Shaping an antibody against a ribonuclease P protein

The starting design is an antibody Fv that sits mainly against the helices of its target, the ribonuclease P protein component from Alphaproteobacteria. All structures and binding effects described here are computed, not measured.

Target: MFSKPVKIKKRPDFLRIAKNGVKEVRSGLVLQALRRETPTESNPEPAIRIGYTASKKIGKAVVRNRAKRRLRALCAELLPVEGIHGFDYVVIARFKTAGAPYQKLFNELQDALRCIKNVAD

Starting design: VH: EVQLVQSGAEVKKPGASVKVSCKASGFASNEGPTHWVRQRPGQGLEWIGWIVIIDGETMFDPKFQGKARITVDASISTAYLELSRLRSDDTAVYYCSRLTLIYWGQGTLVTVSS VL: AVVMTQTPLSLPVTLGQPASISCKSSQSLVSSYGYNFLNWFQQRPGQSPKRLIYLASTRDSGVPDRFSGSGSGTDFTLKISRVEAEDLGVYYCWQQWESPSTFGQGTKLEIK

The two are predicted to dock like this:
């Protein structure tokens, strides 16, 4: 439970992260990351938050839903190990997300998360 | 507590099939891949393949293509390895593993002898 | 498939001394961002494998800091700075850069 990321649901949160976050682009996905400034007393153990997006440009609803399911699976595997507590992440589907080999998407996301971790410190 | 619990040892004759189970519990998500790895007596580890549980995508090392089948029953958080047309050199311990081989099952000994 | 070659296959050691295991891949395992998709595993007699190191040099949680990984591209090394009795067993490298993922043959660490 403590390692489970909390889902971002509100459009203003997505917009804030898009505007202010660091961006890592890969052929199968885009990762955005932003450190939250959350008061310690109101959130003494800040959770990792995660959002998923897939624009209509990448395909119809079936394609977008498949892409998001794959991104959720990747994040469930990688964020508990590679995520930074107190961060908001958004993973954005690209044209290849629904059809690329899962191993390739996994490697790209892990690579992107490590790049964020190195910059954040 | 995070666990992978495998089914018990099997003794089979050449030509038979076997189905090994791997039940996952305590994981935050059951959506990522389950790997299968073989270890023949006195030998090294051999990656067999995996299944991505969320969409059923499988991948195999070519030497197991047609020999191995990997399936999942997500409703009970259980992955399966099925081996067909068993030969004596299929005798091995079979492991399941998750989270890029961080968590391992206890192994299932499959013995193939006449 | 990517072939992983470990040397030596058997490594006799004296307790308290360093040990070094080489792993070479037939293809590069490094991303364009500099991360190497190479893992190291330990298997003690009668036990399931245990991951020690991922991304070539990152120790997993709970792994003693006497274990270190290094290398890039096709050449990788696992080092144990001071071998302890509990370190005896077989060590494997594993690549996850290309499908199918492949193991090295293993290096048995044993007492001289």
């Amino acid at each position: 439970m403590f390692s489970k990321p909390v889902k971002i649901k509100k459009r203003p949160d997505f917009l804030r992260i898009a505007k202010n976050g660091v961006k890592e682009v890969r052929s199968g996905l885009v990762l955005q990351a932003l450190r939250r400034e959350t008061p310690t007393e109101s959130n003494p153990e800040p959770a990792i938050r995660i959002g998923y997006t897939a624009s209509k440009k990448i395909g119809k609803a079936v394609v977008r839903n498949r892409a998001k399911r794959r991104l959720r699976a990747l994040c469930a595997e990688l964020l508990p190990v590679e995520g930074i507590h107190g961060f908001d992440y958004v993973v954005i589907a690209r044209f290849k997300t629904a059809g690329a080999p899962y191993q390739k998407l996994f490697n790209e996301l892990q690579d992107a998360l490590r790049c964020i971790k190195n910059v954040a410190d | 507590e995070v666990q992978l619990v495998q089914s018990g040892a099997e003794v089979k004759k050449p030509g038979a099939s076997v189905k090994v189970s791997c039940k996952a519990s305590g994981f935050a998500s059951n959506e990522g891949p389950t790997h299968w790895v073989r270890q023949r007596p006195g030998q090294g580890l051999e990656w067999i393949g995996w299944i991505v549980i969320i969409d059923g995508e499988t991948m195999f090392d070519p030497k197991f293509q047609g020999k191995a089948r990997i399936t999942v029953d997500a409703s009970i958080s259980t992955a399966y390895l099925e081996l067909s047309r068993l030969r004596s050199d299929d005798t091995a311990v079979y492991y399941c593993s998750r989270l890029t081989l961080i968590y391992w099952g206890q192994g299932t000994l499959v013995t193939v002898s006449s | 498939a990517v072939v992983m070659t470990q040397t030596p296959l058997s490594l006799p050691v004296t307790l308290g001394q360093p040990a070094s295991i080489s792993c070479k891949s037939s293809q590069s395992l490094v991303s364009s961002y500099g991360y190497n998709f190479l893992n190291w595993f330990q298997q003690r007699p009668g036990q399931s494998p245990k991951r020690l190191i991922y991304l070539a040099s990152t120790r997993d949680s709970g792994v003693p800091d006497r274990f270190s990984g290094s290398g890039s591209g096709t050449d990788f090394t696992l080092k144990i700075s001071r071998v302890e009795a509990e370190d005896l067993g077989v060590y494997y490298c594993w690549q996850q850069w290309e499908s199918p993922s492949t193991f090295g043959q293993g290096t048995k660490l044993e007492i001289k």

The prefixes H: and L: mark the antibody's heavy and light chains, each numbered sequentially, and unprefixed residues belong to the target. The heavy chain gathers around Tyr102 and reaches Arg66, Arg70 and Glu77, while the light chain covers the helix bearing Asn107, Gln110, Asp111 and Arg114. Each mutant is made from the best design so far, called the template, and compared with it.

What happens when H:Leu99Phe, L:Tyr33Trp, L:Phe37Met and L:Tyr54Gly are made together? Predicted affinity falls steeply, and the template stays. The original residues meet Glu77, the Arg26 and Asp111 patch, Asn107 and Gln110, and Arg114, respectively. The mutant cannot be placed reliably on the target, and no single substitution can be blamed.

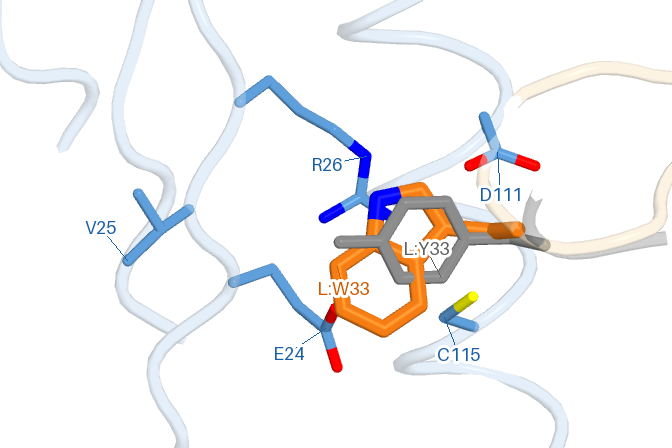
L:Tyr33Trp near Arg26, Asp111 and Cys115, with the old side chain gray, the new one orange and target residues blue. Only one of the repeated predictions is pictured each time, with dashes for its possible hydrogen bonds; a bond that most other predictions lack is treated as absent in the text.

How do H:Leu99Arg and L:Ser31Lys fare? The pair is expected to hurt and is dropped. In CDR-H3, leucine rests against Glu77, which arginine only grazes. In CDR-L1, lysine gives up serine's hydrogen bond to Asp111, and the neighboring tyrosines each lose a contact. Both positive charges are introduced near acids, yet neither forms a salt bridge.

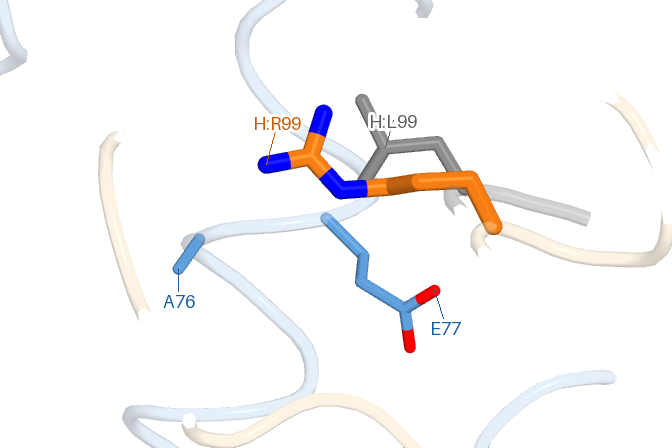
H:Leu99Arg beside Ala76 and Glu77.

What about L:Gln96Asn, which shortens a CDR-L3 side chain by one carbon? Predicted affinity rises, making this the template. The residue keeps its backbone hydrogen bond to Asn107 and adds one to Gln103, while L:Trp97 now lies against Asn107 and bonds to it through its backbone. The shorter amide probably lets the loop settle closer.

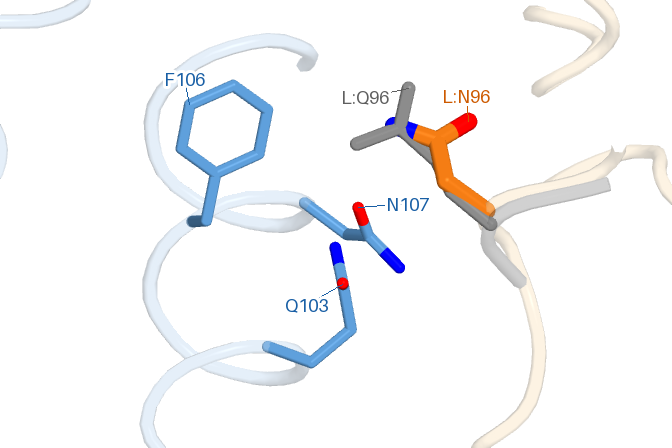
L:Gln96Asn with Gln103, Phe106 and Asn107.

What follows from H:Ile54Trp with H:Thr100Ile? They are expected to hurt badly and are set aside. In the template, H:Ile54 leans on Arg69, and H:Thr100 touches Phe106 while its backbone bonds to Glu77. No dependable placement emerges for the mutant, so crowding by tryptophan and loss of threonine's hydroxyl are only possible explanations.

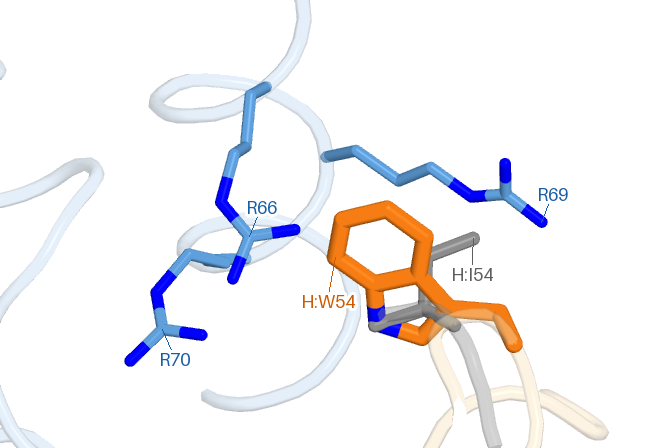
H:Ile54Trp near Arg66, Arg69 and Arg70.

And H:Ile54Val, at the same CDR-H2 position? It is expected to help and is carried forward. Valine keeps the contact with Arg69 and picks up Ala73, which isoleucine does not reach in the template. A compact nonpolar group seems to fit well between alanine and arginine's hydrocarbon stem.

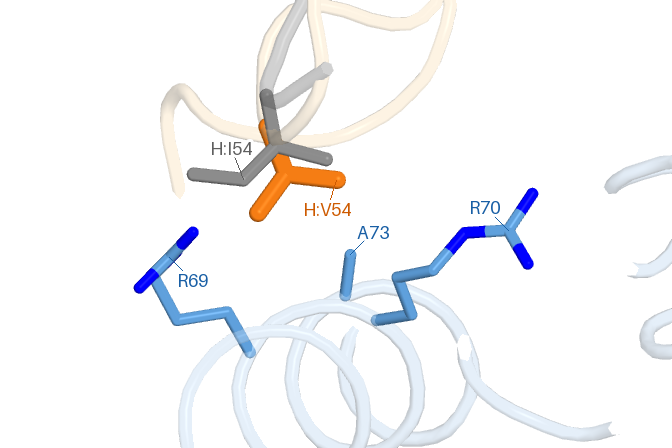
H:Ile54Val with Arg69, Arg70 and Ala73.

What does the framework substitution L:Tyr54Gln do? Predicted affinity holds about level, so tyrosine stays. Its hydrogen bond to Arg114 gives way to one from glutamine to Gln110, apparently an even trade.

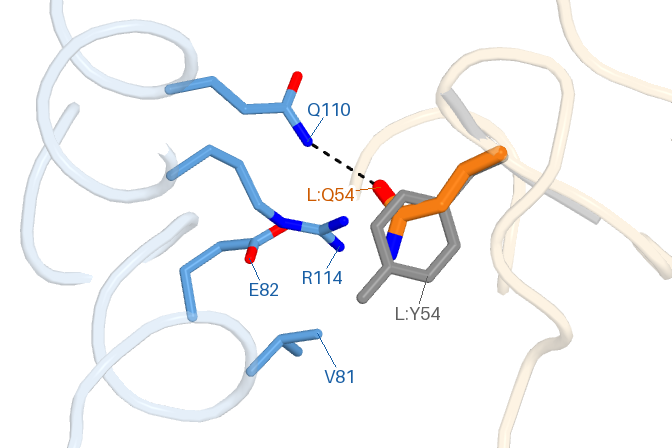
L:Tyr54Gln among Val81, Glu82, Gln110 and Arg114.

How does L:Ser31Lys behave alone? Predicted affinity drops sharply, and serine is retained. The mutant has no trustworthy bound arrangement. As with the earlier pair, the likely lesson is that a short hydroxyl reaches Asp111 in a way that a long lysine cannot, despite its complementary charge.

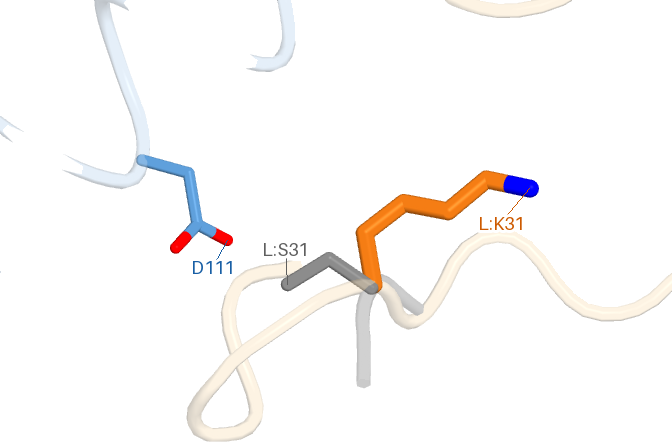
L:Ser31Lys beside Asp111, with the mutant laid onto the template's pose.

What comes of L:Leu55Phe in CDR-L2? It is expected to hurt greatly and is not kept. Leucine and phenylalanine both lie against Gln110 and Arg114, so the contacts do not explain the result. The rigid ring may simply fit less well.

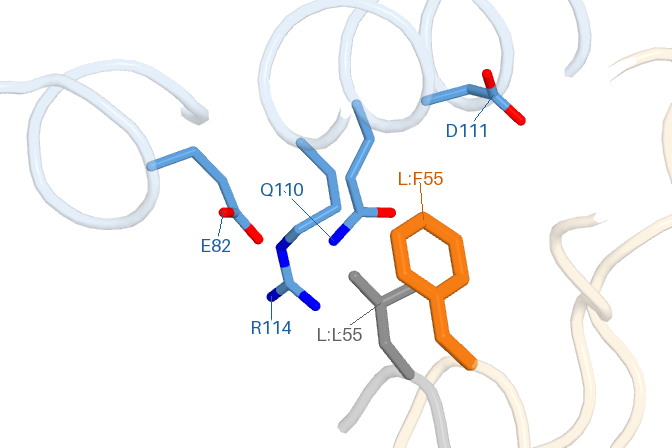
L:Leu55Phe with Glu82, Gln110, Asp111 and Arg114.

What if H:Glu31Asp accompanies L:Tyr33Arg? Together they are expected to help, and they enter the template. Either acid in CDR-H1 merely brushes Ala73. The arginine keeps tyrosine's contacts with Asp111 and Cys115 and forms a salt bridge to Glu24, though it sits near the like charge of Arg26. Elsewhere H:Val54 gains Arg70, while hydrogen bonds from L:Tyr35 to Arg114 and from L:Asn96 to Asn107 disappear. The salt bridge may contribute, but neither substitution is tested alone.

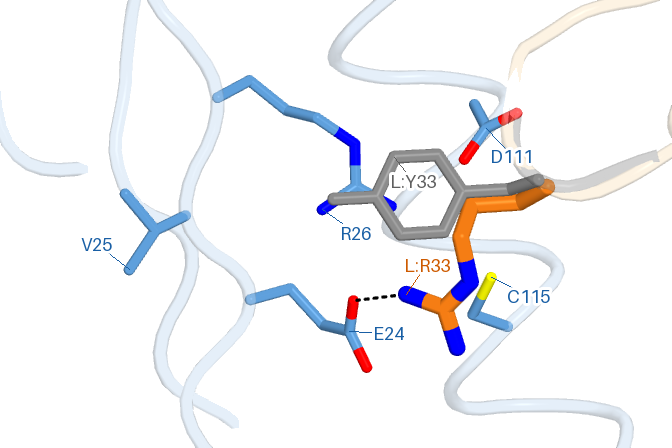
L:Tyr33Arg with Glu24, Arg26, Asp111 and Cys115.

Where do H:Thr34Val, H:Val52Ile, L:Arg33Asn and L:Tyr35Phe lead? Predicted affinity rises, and all four are adopted. H:Val34, like the threonine before it, has no lasting target contact, and H:Ile52 still meets Tyr102. L:Asn33 gives up the Glu24 salt bridge but sheds the like-charge pairing with Arg26 and hydrogen bonds to Asp111. L:Phe35 loses the bond to Asn118 while still covering Asp111, Arg114 and Cys115, and L:Phe37 gains Phe106. A neutral amide plausibly suits this patch of mixed charge, though the credit belongs to the group.

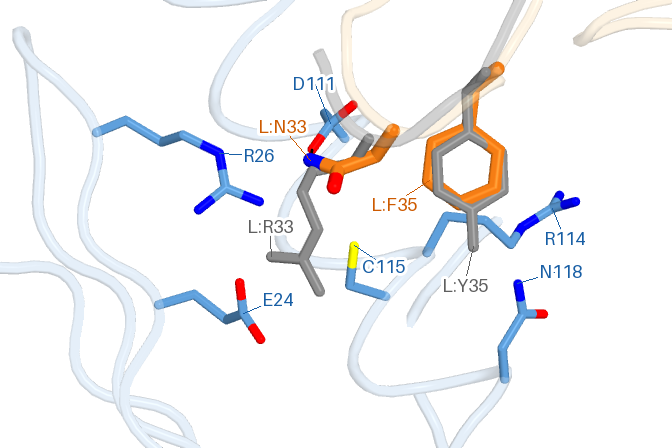
L:Tyr35Phe and L:Arg33Asn near Glu24, Arg26, Asp111, Arg114, Cys115 and Asn118.

What is the effect of H:Ser29Ile, H:Pro33Thr, H:Thr100Arg and L:Glu98Lys? Predicted affinity plunges, leaving the template in place, and the mutant's position on the target is too uncertain to read. H:Ser29 and L:Glu98 make only glancing contacts, but H:Pro33 touches Glu77 and Tyr102, and H:Thr100 bonds to Glu77 through both backbone and side chain. Disturbing those two is a plausible, unproven cause.

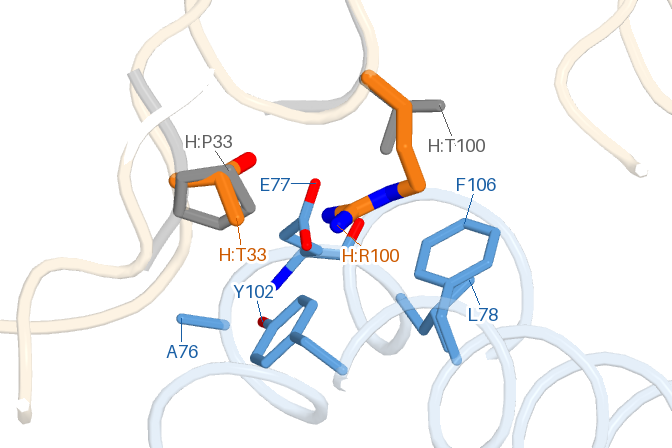
H:Thr100Arg and H:Pro33Thr near Glu77, Tyr102 and Phe106, with the mutant laid onto the template's pose.

What does the reversal H:Ile52Val do? Predicted affinity is essentially unchanged, and isoleucine remains. Both residues rest on Tyr102, and with valine H:Glu57 also touches that tyrosine and bonds to its backbone. This suggests that the earlier four-part gain owes little to isoleucine.

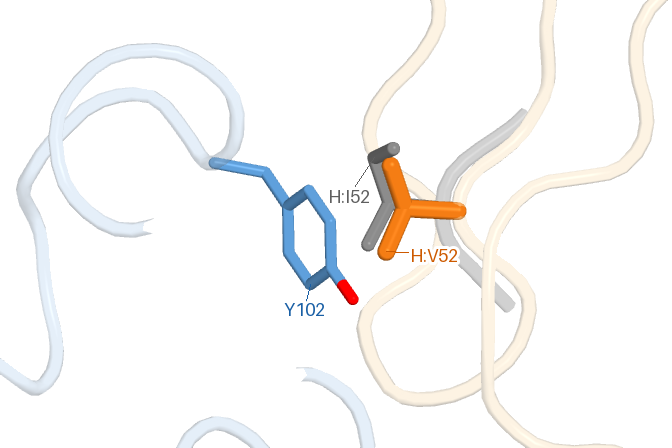
H:Ile52Val against Tyr102.

How does the template respond to L:Thr58Trp with L:Asn96Trp? The two are expected to hurt severely and are discarded. L:Trp58 touches Arg114 without threonine's hydrogen bond, while L:Trp96 adds bonds to Asn107 and contacts with Gln103 and Phe106. However, H:Thr100 loses both bonds to Glu77, and L:Phe37 loses Phe106. The local gains seem to come at the expense of the wider fit.

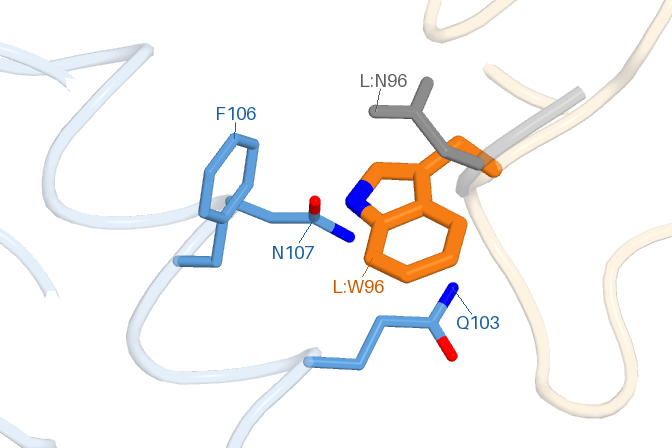
L:Asn96Trp with Gln103, Phe106 and Asn107.

What about L:Leu55Trp? Predicted affinity falls a long way, so leucine stays. Tryptophan retains Gln110 and Arg114 and hydrogen bonds to Glu82, but H:Thr100 loses its side-chain bond to Glu77, L:Phe37 loses Phe106, and L:Tyr54 loses a bond to the Val81 backbone. Taken with the phenylalanine result, this suggests that the site accommodates aromatic rings poorly.

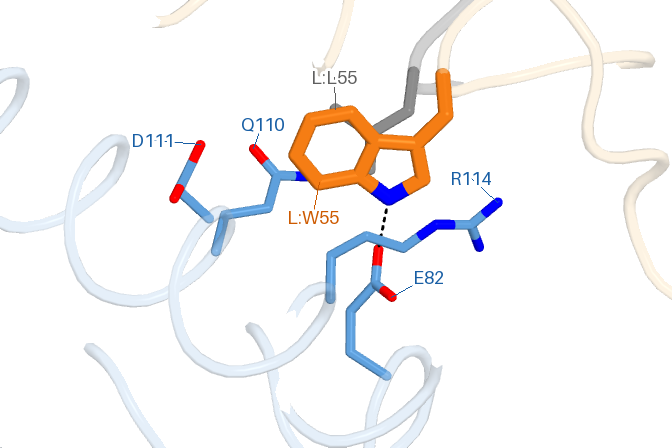
L:Leu55Trp with Glu82, Gln110, Asp111 and Arg114.

The best design overall carries H:Glu31Asp, H:Thr34Val, H:Val52Ile, H:Ile54Val, L:Tyr33Asn, L:Tyr35Phe and L:Gln96Asn. Its interface is modelled with confidence, and its predicted affinity is far above that of the start.

Final design: VH: EVQLVQSGAEVKKPGASVKVSCKASGFASNDGPVHWVRQRPGQGLEWIGWIIIVDGETMFDPKFQGKARITVDASISTAYLELSRLRSDDTAVYYCSRLTLIYWGQGTLVTVSS VL: AVVMTQTPLSLPVTLGQPASISCKSSQSLVSSNGFNFLNWFQQRPGQSPKRLIYLASTRDSGVPDRFSGSGSGTDFTLKISRVEAEDLGVYYCWQNWESPSTFGQGTKLEIK

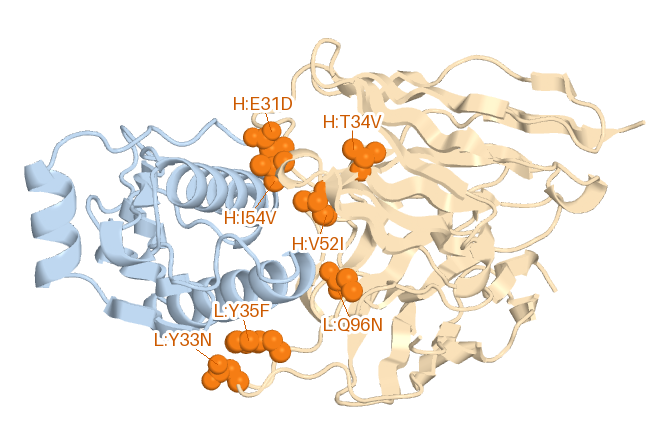
The final complex, with the target pale blue, the binder pale orange and side chains that differ from the start as orange spheres.

On the heavy chain, the predictions favor compact nonpolar residues, with H:Val54 against Arg69 and Arg70 and either valine or isoleucine at H:52 against Tyr102. The best design also keeps H:Asp55 paired with Arg66 and Arg70, H:Trp50 on Gln103, and H:Pro33, H:Leu99 and H:Thr100 around Glu77, although none of these is tested alone.

On the light chain, they favor small polar residues, with L:Ser31 and L:Asn33 at Asp111 and L:Asn96 at Gln103, next to L:Trp97 on Asn107. L:Phe35, L:Phe37 and L:Leu55 cover the helix from Phe106 to Cys115, L:Thr58 bonds to Arg114, and L:54 accepts tyrosine or glutamine. The predictions argue against lysine at L:31 and aromatic rings at L:55, and every mutant with an added tryptophan fares much worse, even when it gains contacts. Opposite charge or extra bulk is no substitute for a close fit that preserves the existing hydrogen bonds.